# Recognizing a mixed polar and apolar surface on an HxlR family regulator

A surface that mixes charged and apolar groups poses a double problem: a binder must cover the hydrocarbon while compensating any polar group that it deprives of water. The site studied here, on an HxlR family transcriptional regulator from Actinomycetes, was of this kind. It spanned helices bearing charged and amide side chains, adjacent strands and a proline-rich loop.

Target sequence: MVVRGDVYDRNCPTRVIANHATGQWGSLVLGKLLDDGGGTKRFSELRREVSGISEKMLAQTLQALERDGLVHREVHPVIPPRVDYSLTALGTHAAKQISELFGWIEENLPSFMAAQDEYDARRAEKV

Starting design, a helical minibinder of 83 residues: SAQEEEDLGLEAFAIAFFFKDQLQKAKALGDKELARRLIEEYTNFTAGLYKLMTPVQKKAFKKSLRELGLGGKIPLLEKLAAQ

Computed backbone of the complex, before any changes:
Amino acid sequence: MVVRGDVYDRNCPTRVIANHATGQWGSLVLGKLLDDGGGTKRFSELRREVSGISEKMLAQTLQALERDGLVHREVHPVIPPRVDYSLTALGTHAAKQISELFGWIEENLPSFMAAQDEYDARRAEKV
Amino acid sequence: SAQEEEDLGLEAFAIAFFFKDQLQKAKALGDKELARRLIEEYTNFTAGLYKLMTPVQKKAFKKSLRELGLGGKIPLLEKLAAQ
Repeated sequence: MVVRGDVYDRNCPTRVIANHATGQWGSLVLGKLLDDGGGTKRFSELRREVSGISEKMLAQTLQALERDGLVHREVHPVIPPRVDYSLTALGTHAAKQISELFGWIEENLPSFMAAQDEYDARRAEKV
Repeated sequence: SAQEEEDLGLEAFAIAFFFKDQLQKAKALGDKELARRLIEEYTNFTAGLYKLMTPVQKKAFKKSLRELGLGGKIPLLEKLAAQ
């Protein structure tokens, strides 16, 4: 029998994985690792490219994604040092889904802003 | 360059975070020999790296070590890097 999870069950392990992959920082990190169809990015590159993330939060995010099997880490303890990250096969599938959502959001920004403006205008009139 | 200096600090932080994670795993397994080897390798590596850092980078790196609970390593690090 194939075991299937249920992300809507807070006690299911799939909820934890979903929280990591779709969370504020995890989704952005996965999306960035998919740049140019995938490949390797250094820790310092990710820190610059994911605007607003702290180095501690980036490290914690990458560790959670690595534990989930979505990200691979390679440490190069040389001088100058570097830590490289890449997507696993599972991670690539997850990042593609996330990238599609982000692309759709970006493509429809004018529609979202119009809806926000309409909402704000109606609230201002009712006051 | 200023970006190369910032990158060095960030990569050093990432390695410190990795070391802490690996050390925690070794301790959870009760593997004392692995823990000892990890400490030795990390100490030697960080001393060599610290020696190459600018004063600004050293200050930032020490702040990061304290944040990660590794501040107790700073006196030894400075002693080894001075050699």

All structures and effects were computed, by comparing modelled interfaces, and none was measured. The binder's first helix ran across the site, its second met the target loop from Pro77 to Pro81, and its third approached target Glu55 and Lys56. Each mutant was made from and compared with the current lead, initially the starting design, and its replacements were kept only if it came out ahead.

## 1. Asp7→Ser + Phe17→Lys

These first-helix replacements were predicted to destabilize the complex greatly. Binder Asp7 had rested against target Ser44 and formed a salt bridge with Arg48, whereas serine offered only a hydrogen bond to Arg48. Binder Phe17 had covered target Ala59, Gln60 and Gln63; lysine touched Ala59 and hydrogen-bonded to Gln63 but left Gln60. The new hydrogen bonds probably repaid too little for an ion pair and a broad aromatic face.

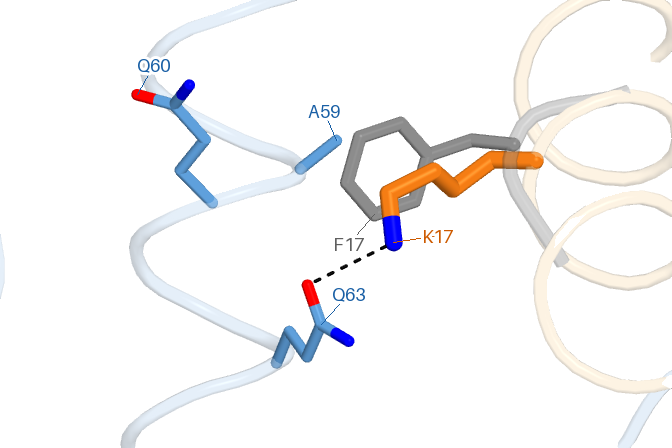
Phe17→Lys beside target Ala59, Gln60 and Gln63, with the old side chain gray, the new one orange and target residues blue. Dashes in these pictures mark polar contacts in a single prediction; the text goes by what most predictions agree on, which may be fewer bonds.

## 2. Glu11→Val + Leu49→Asn

The mutant came out far behind in the prediction and could not be placed reliably on the target. In the first helix, Glu11 had paired with target Arg42 and hydrogen-bonded to the Ser44 side chain and the backbone of Ser44 and Val83. A valine side chain can do none of this. In the second helix, asparagine put a polar amide where leucine had met target Pro81, so either replacement could have contributed.

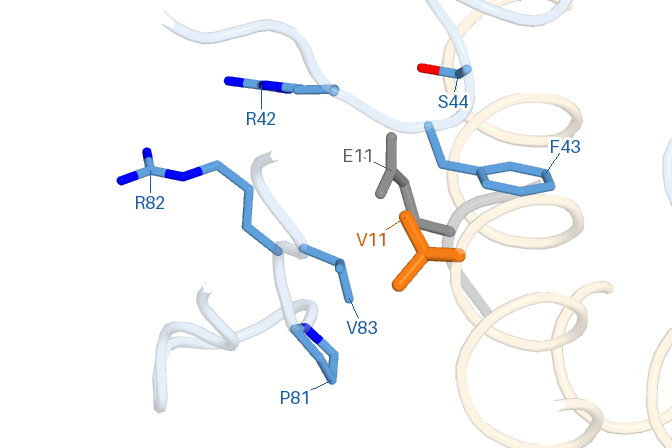
Glu11→Val with target Arg42, Ser44, Val83 and their neighbors.

## 3. Leu10→Met

Predicted affinity was lower with methionine at this first-helix position. Leucine had lain against target Ser44, Arg47 and Glu55, and methionine kept those contacts while also reaching Phe43. The contacts therefore did not explain the result, although a flexible, unbranched chain may cost more to immobilize.

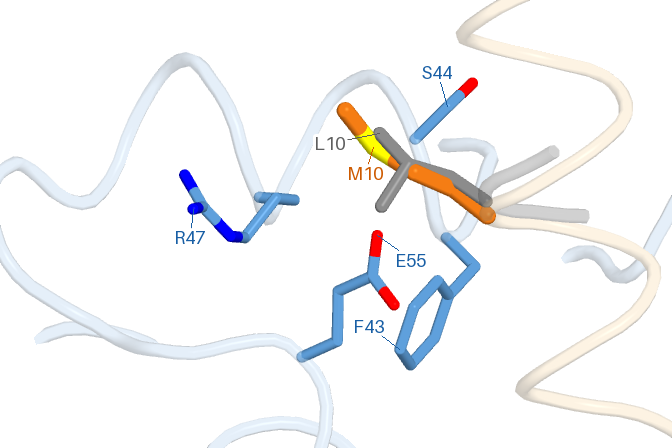
Leu10→Met among target Phe43, Ser44, Arg47 and Glu55.

## 4. Phe18→Val

This replacement was predicted to be beneficial, and the mutant became the current lead. From the first helix, valine touched the same target strand residues as phenylalanine had, Arg73 and Val75, while binder Glu11 gained contact with target Phe43. The smaller side chain may have preserved the apolar contact while letting the helix settle more comfortably.

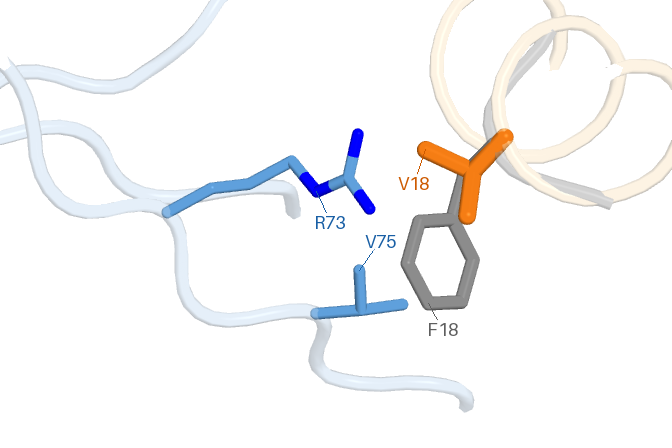
Phe18→Val facing target Arg73 and Val75.

## 5. Asp7→Met + Phe13→His

By the model, this mutant was much less likely to bind, and its position on the target was uncertain. In the current lead, Asp7 formed salt bridges with target Arg42 and Arg48, while Phe13, farther along the first helix, lay against target Phe43, Glu55 and Lys56. Methionine removed the charge and histidine supplied a smaller, more polar ring, plausibly weakening electrostatic and apolar recognition together.

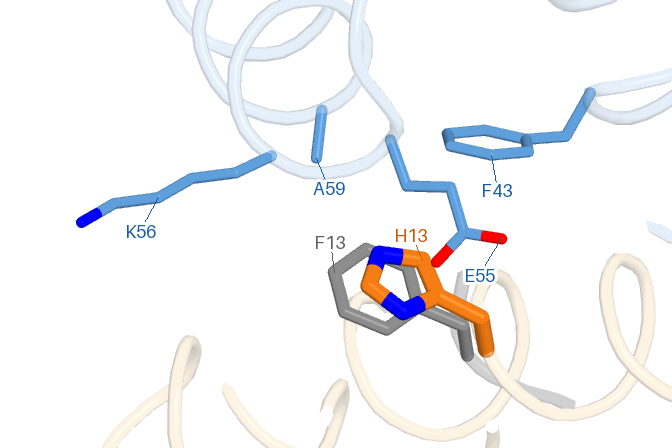
Phe13→His near target Phe43, Glu55, Lys56 and Ala59.

## 6. Arg37→Ala

Truncating this second-helix arginine was predicted to be strongly deleterious. Neither side chain made a persistent contact with the target. Elsewhere, binder Asp7, Glu11 and Ser64 lost their respective contacts with target Arg42, Phe43 and Glu55. An indirect effect on the binder's fold or charge balance was possible, but the contacts established no cause.

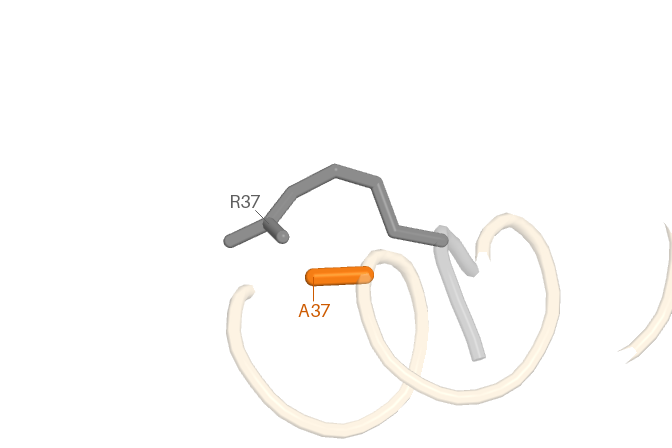
Arg37→Ala, with no target residue near enough to be shown.

## 7. Leu8→Phe + Phe45→Ala

The pair came out behind in the prediction. At position 8 of the first helix, phenylalanine touched target Pro80 and Pro81 just as leucine had. In the second helix, alanine gave up the contacts of Phe45 with target Pro77, Val78 and Pro81, although binder Leu49 now reached Ile79. Aromatic rings stack well against prolines, so uncovering the loop was a plausible cost, though it was not tested separately.

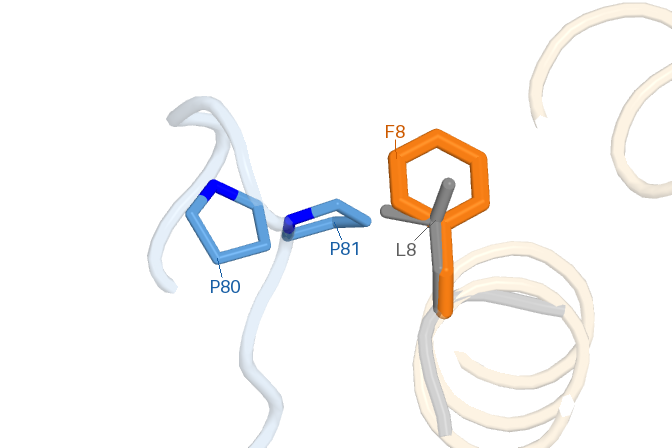
Leu8→Phe beside target Pro80 and Pro81.

## 8. Phe45→Arg + Ser64→Tyr

Predicted affinity was much lower for this combination. Of the target loop residues covered by Phe45, arginine retained only Pro81. In the third helix, tyrosine exchanged the hydrogen bond from Ser64 to target Glu55 for contact with Ala59. A charge beside the apolar loop and extra bulk beside the target helix may both have disturbed the fit.

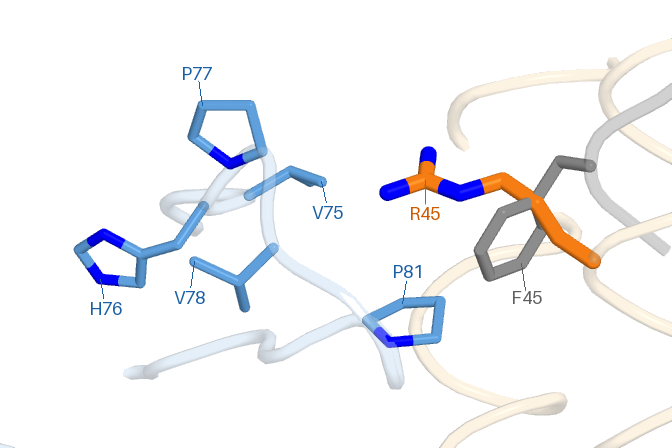
Phe45→Arg with target Val75, His76, Pro77, Val78 and Pro81.

## 9. Ala60→Glu

Glutamate at this third-helix position was predicted to destabilize the complex. Like alanine, it had no lasting partner on the target. Binder Asp7 lost its salt bridge to target Arg42, and binder Glu11 its contact with Phe43, but nothing tied these changes directly to the replacement, and the result remained unexplained.

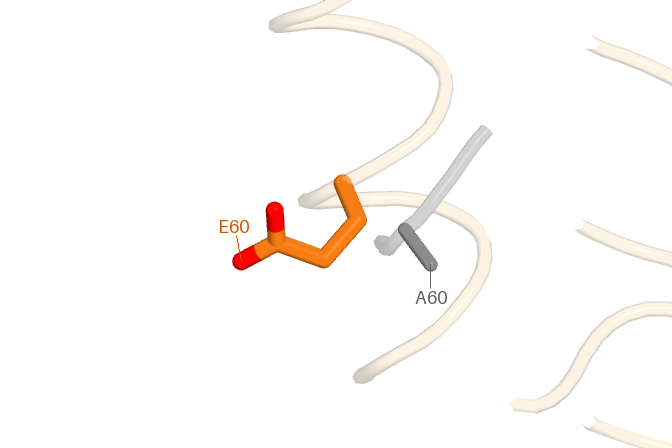
Ala60→Glu, with no target residue within drawing distance.

## 10. Leu49→Val

Shortening this second-helix side chain made the mutant less likely to bind, by the model. Both leucine and valine touched target Pro81, and the only contact lost was the salt bridge from binder Asp7 to target Arg42. Valine's shorter reach or lower helix propensity may have mattered in this background, but the contacts gave no clear answer.

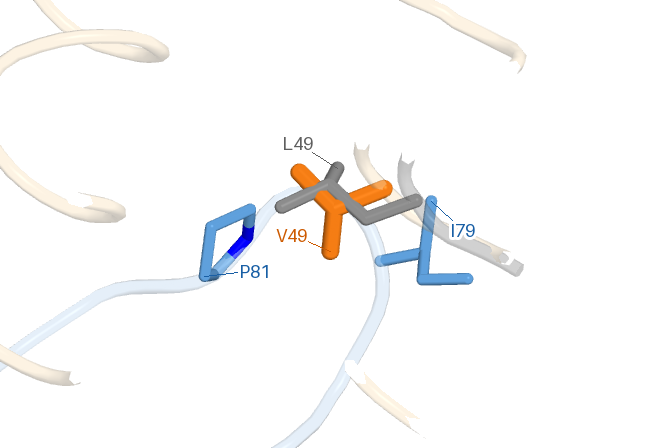
Leu49→Val next to target Ile79 and Pro81.

## 11. Gln3→Met + Phe17→Leu

Together these first-helix replacements were predicted to be highly deleterious. Methionine lost the contact of Gln3 with target Arg48. Leucine kept target Ala59 but no longer covered Gln60 or Gln63, and binder Phe13 parted from target Lys56. As with lysine in mutant 1, the result suggested that position 17 benefits from a broad ring, although each case included a second replacement.

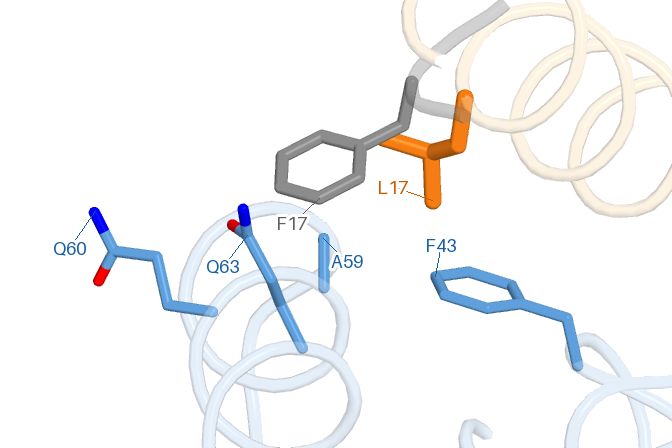
Phe17→Leu with target Phe43, Ala59, Gln60 and Gln63.

## 12. Glu11→Leu

This replacement alone put the mutant far behind in the prediction, with no dependable binding geometry. In the current lead, Glu11 hydrogen-bonded to the target backbone at Phe43, Ser44 and Val83, and to the Ser44 hydroxyl. Leucine has comparable bulk but no polar atoms in its side chain, so it would presumably shield those groups from water without satisfying them. The same reasoning fitted valine in mutant 2.

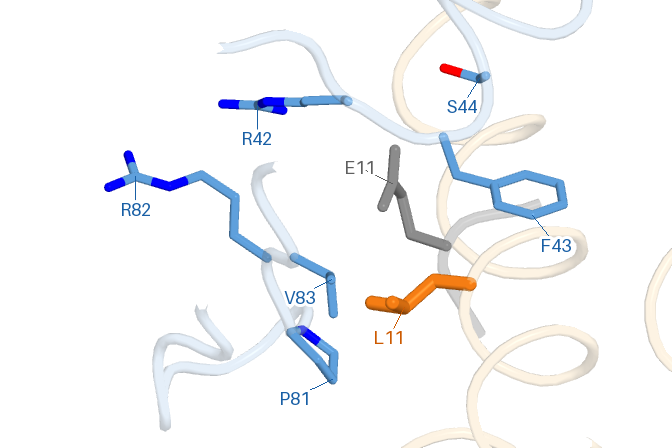
Glu11→Leu amid target Phe43, Ser44, Val83 and adjacent residues.

## 13. Phe45→Met + Glu67→Trp

A large destabilization was predicted for this pair. Methionine did not maintain the contacts of Phe45 with target Pro77, Val78 and Pro81. In the third helix, tryptophan removed a negative charge close to target Glu55 but found no stable partner, and binder Ser64 lost its hydrogen bond to Glu55. Any relief of repulsion was apparently outweighed, perhaps by poorer coverage of the loop.

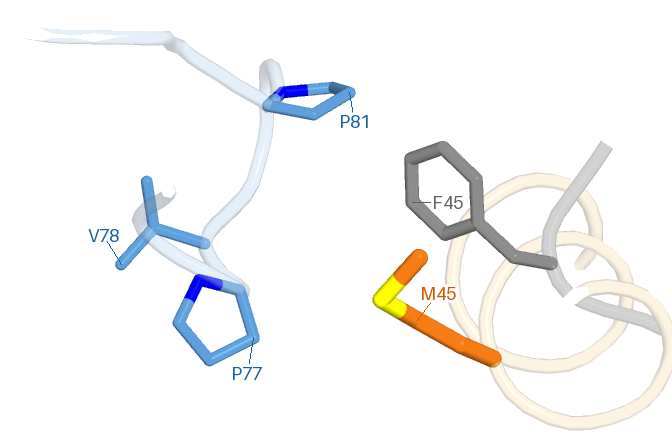
Phe45→Met beside target Pro77, Val78 and Pro81.

## 14. Leu8→Met + Gly9→Glu

Predicted affinity was higher, and both first-helix replacements joined Val18 in the current lead. Leu8 had touched target Pro80 and Pro81, yet neither new residue engaged the target consistently, nor had Gly9. Elsewhere, binder Val18 gained target Val83, and binder Asp21 formed a salt bridge with Arg73 while nearing the like-charged Glu66. Some contacts lapsed, including that of binder Asp7 with target Arg42. Replacing glycine may have steadied the helix, but the two effects could not be separated.

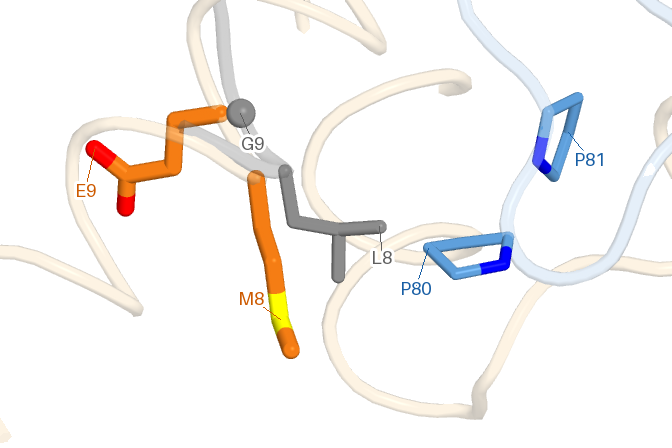
Leu8→Met + Gly9→Glu near target Pro80 and Pro81.

## 15. Leu49→Val

Repeated in the new background, this replacement was predicted to be about neutral and was not kept. Leu49 now touched target Val75, Pro77 and Pro81, whereas valine reached only Pro81. Binder Glu11 gained a hydrogen bond to the backbone of target Phe43, which may have compensated. The contrast with mutant 10 showed that a replacement's predicted cost can depend on the surrounding sequence.

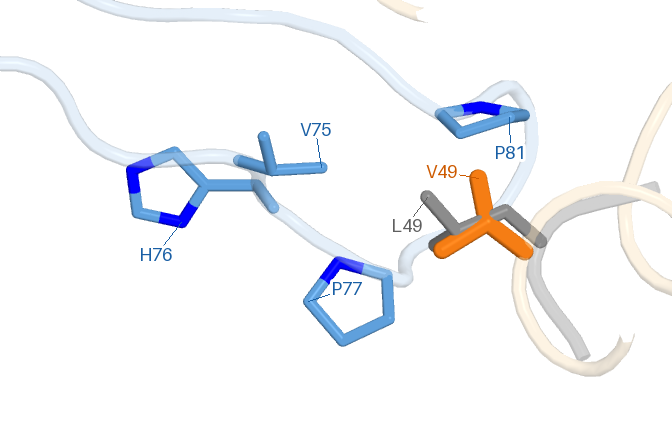
Leu49→Val with target Val75, His76, Pro77 and Pro81.

## 16. Gln57→Phe

Predicted affinity was essentially unchanged, so glutamine stayed at this third-helix position. Both side chains lay against target Pro80. Binder Ile15 gained contact with target Arg82 and Val83, while binder Glu11 touched Arg42 but lost its hydrogen bond to the Val83 backbone. These changes may have balanced, with the ring offering no net advantage over the amide.

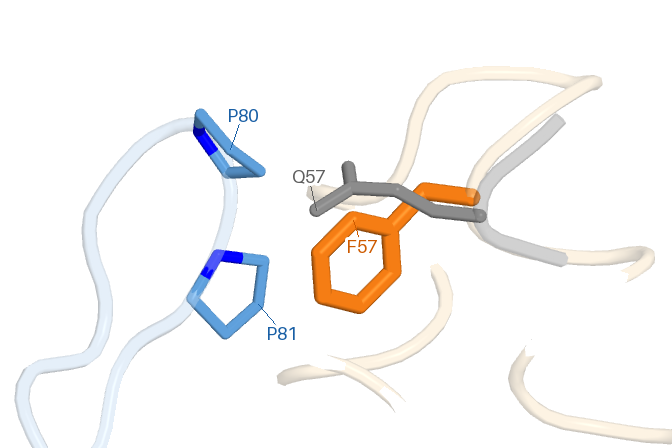
Gln57→Phe alongside target Pro80 and Pro81.

## 17. Asp7→Leu + Ala14→Met

The model made this first-helix mutant far less likely to bind and gave it no well-defined orientation. Leucine could not reproduce the salt bridge from Asp7 to target Arg48. Binder Ala14 had fitted its methyl group against target Phe43 and Val83, where methionine may have been too long. Lost charge pairing, crowding or both could have been responsible.

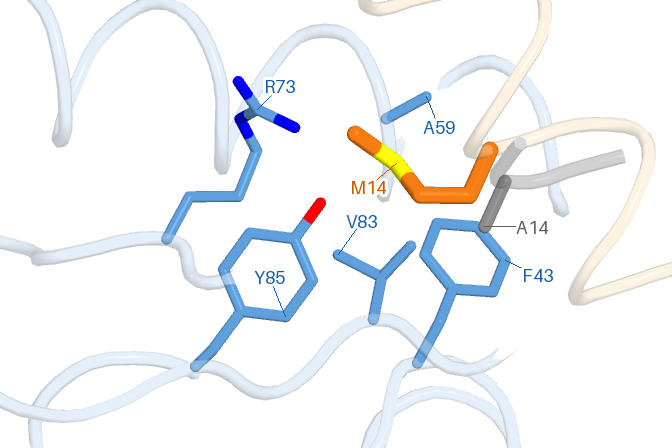
Ala14→Met among target Phe43, Ala59, Arg73, Val83 and Tyr85.

## 18. Gln3→Glu + Val18→Thr

This combination finished far behind the current lead in the prediction. Gln3 had only grazed target Arg48, and glutamate formed a salt bridge with it. Threonine, however, kept only target Arg73, losing the contacts of Val18 with Val75 and Val83, and binder Leu49 also left Val75. Threonine resembles valine in shape, so its hydroxyl may have suited this apolar patch poorly, though it was not tested alone.

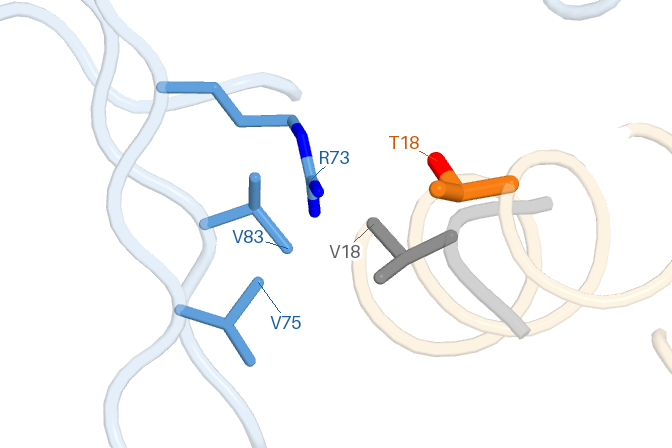
Val18→Thr facing target Arg73, Val75 and Val83.

## 19. Phe13→Ile

Isoleucine at this first-helix position was predicted to destabilize the complex severely. Phenylalanine had spanned target Phe43, Glu55 and Lys56, whereas isoleucine touched only Glu55. The binder shifted, and its Leu10 and Val18 lost target Phe43 and Val83, respectively. Together with histidine in mutant 5, this suggested a need for a large apolar ring, since hydrophobicity alone did not suffice.

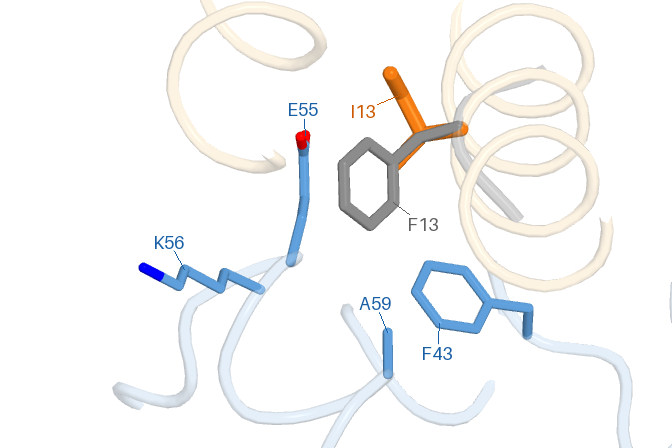
Phe13→Ile with target Phe43, Glu55, Lys56 and Ala59.

## The final design

The best design overall was mutant 14, carrying Leu8→Met + Gly9→Glu + Phe18→Val. It came out far ahead of the starting design in the prediction, and its interface was modelled with confidence.

Final sequence: SAQEEEDMELEAFAIAFVFKDQLQKAKALGDKELARRLIEEYTNFTAGLYKLMTPVQKKAFKKSLRELGLGGKIPLLEKLAAQ

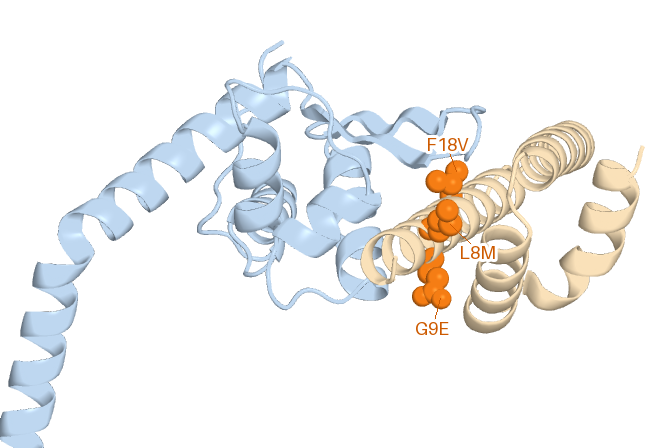
The whole final complex, with the target pale blue, the binder pale orange and the side chains of Met8, Glu9 and Val18 as orange spheres.

## What this target wants from a binder

The predictions favored an interface carried by the binder's first helix. The clearest evidence, from single replacements, supported a carboxylate at position 11 to hydrogen-bond with target Ser44 and the nearby backbone, and an apolar aromatic ring at 13 against target Phe43, Glu55 and Lys56. Leucine was preferred to methionine at 10, and a compact apolar residue at 18 suited the target strands.

Paired replacements suggested, less firmly, an acid at binder position 7 for target Arg48, a small residue at 14, and phenylalanine at 17 and 45. In the final model, binder Phe45 met target Val75, while binder Leu49, Leu52 and Met53 gave the proline-rich loop an apolar cover. In that design, position 49 tolerated valine and position 57 tolerated phenylalanine.

The predictions argued against apolar residues at 11 and loss of the phenyl ring at 13, and probably against bulk at 14 and polarity at 18. They also favored keeping binder Arg37 and Ala60, so a residue that makes no steady contact with the target should not be assumed free to change.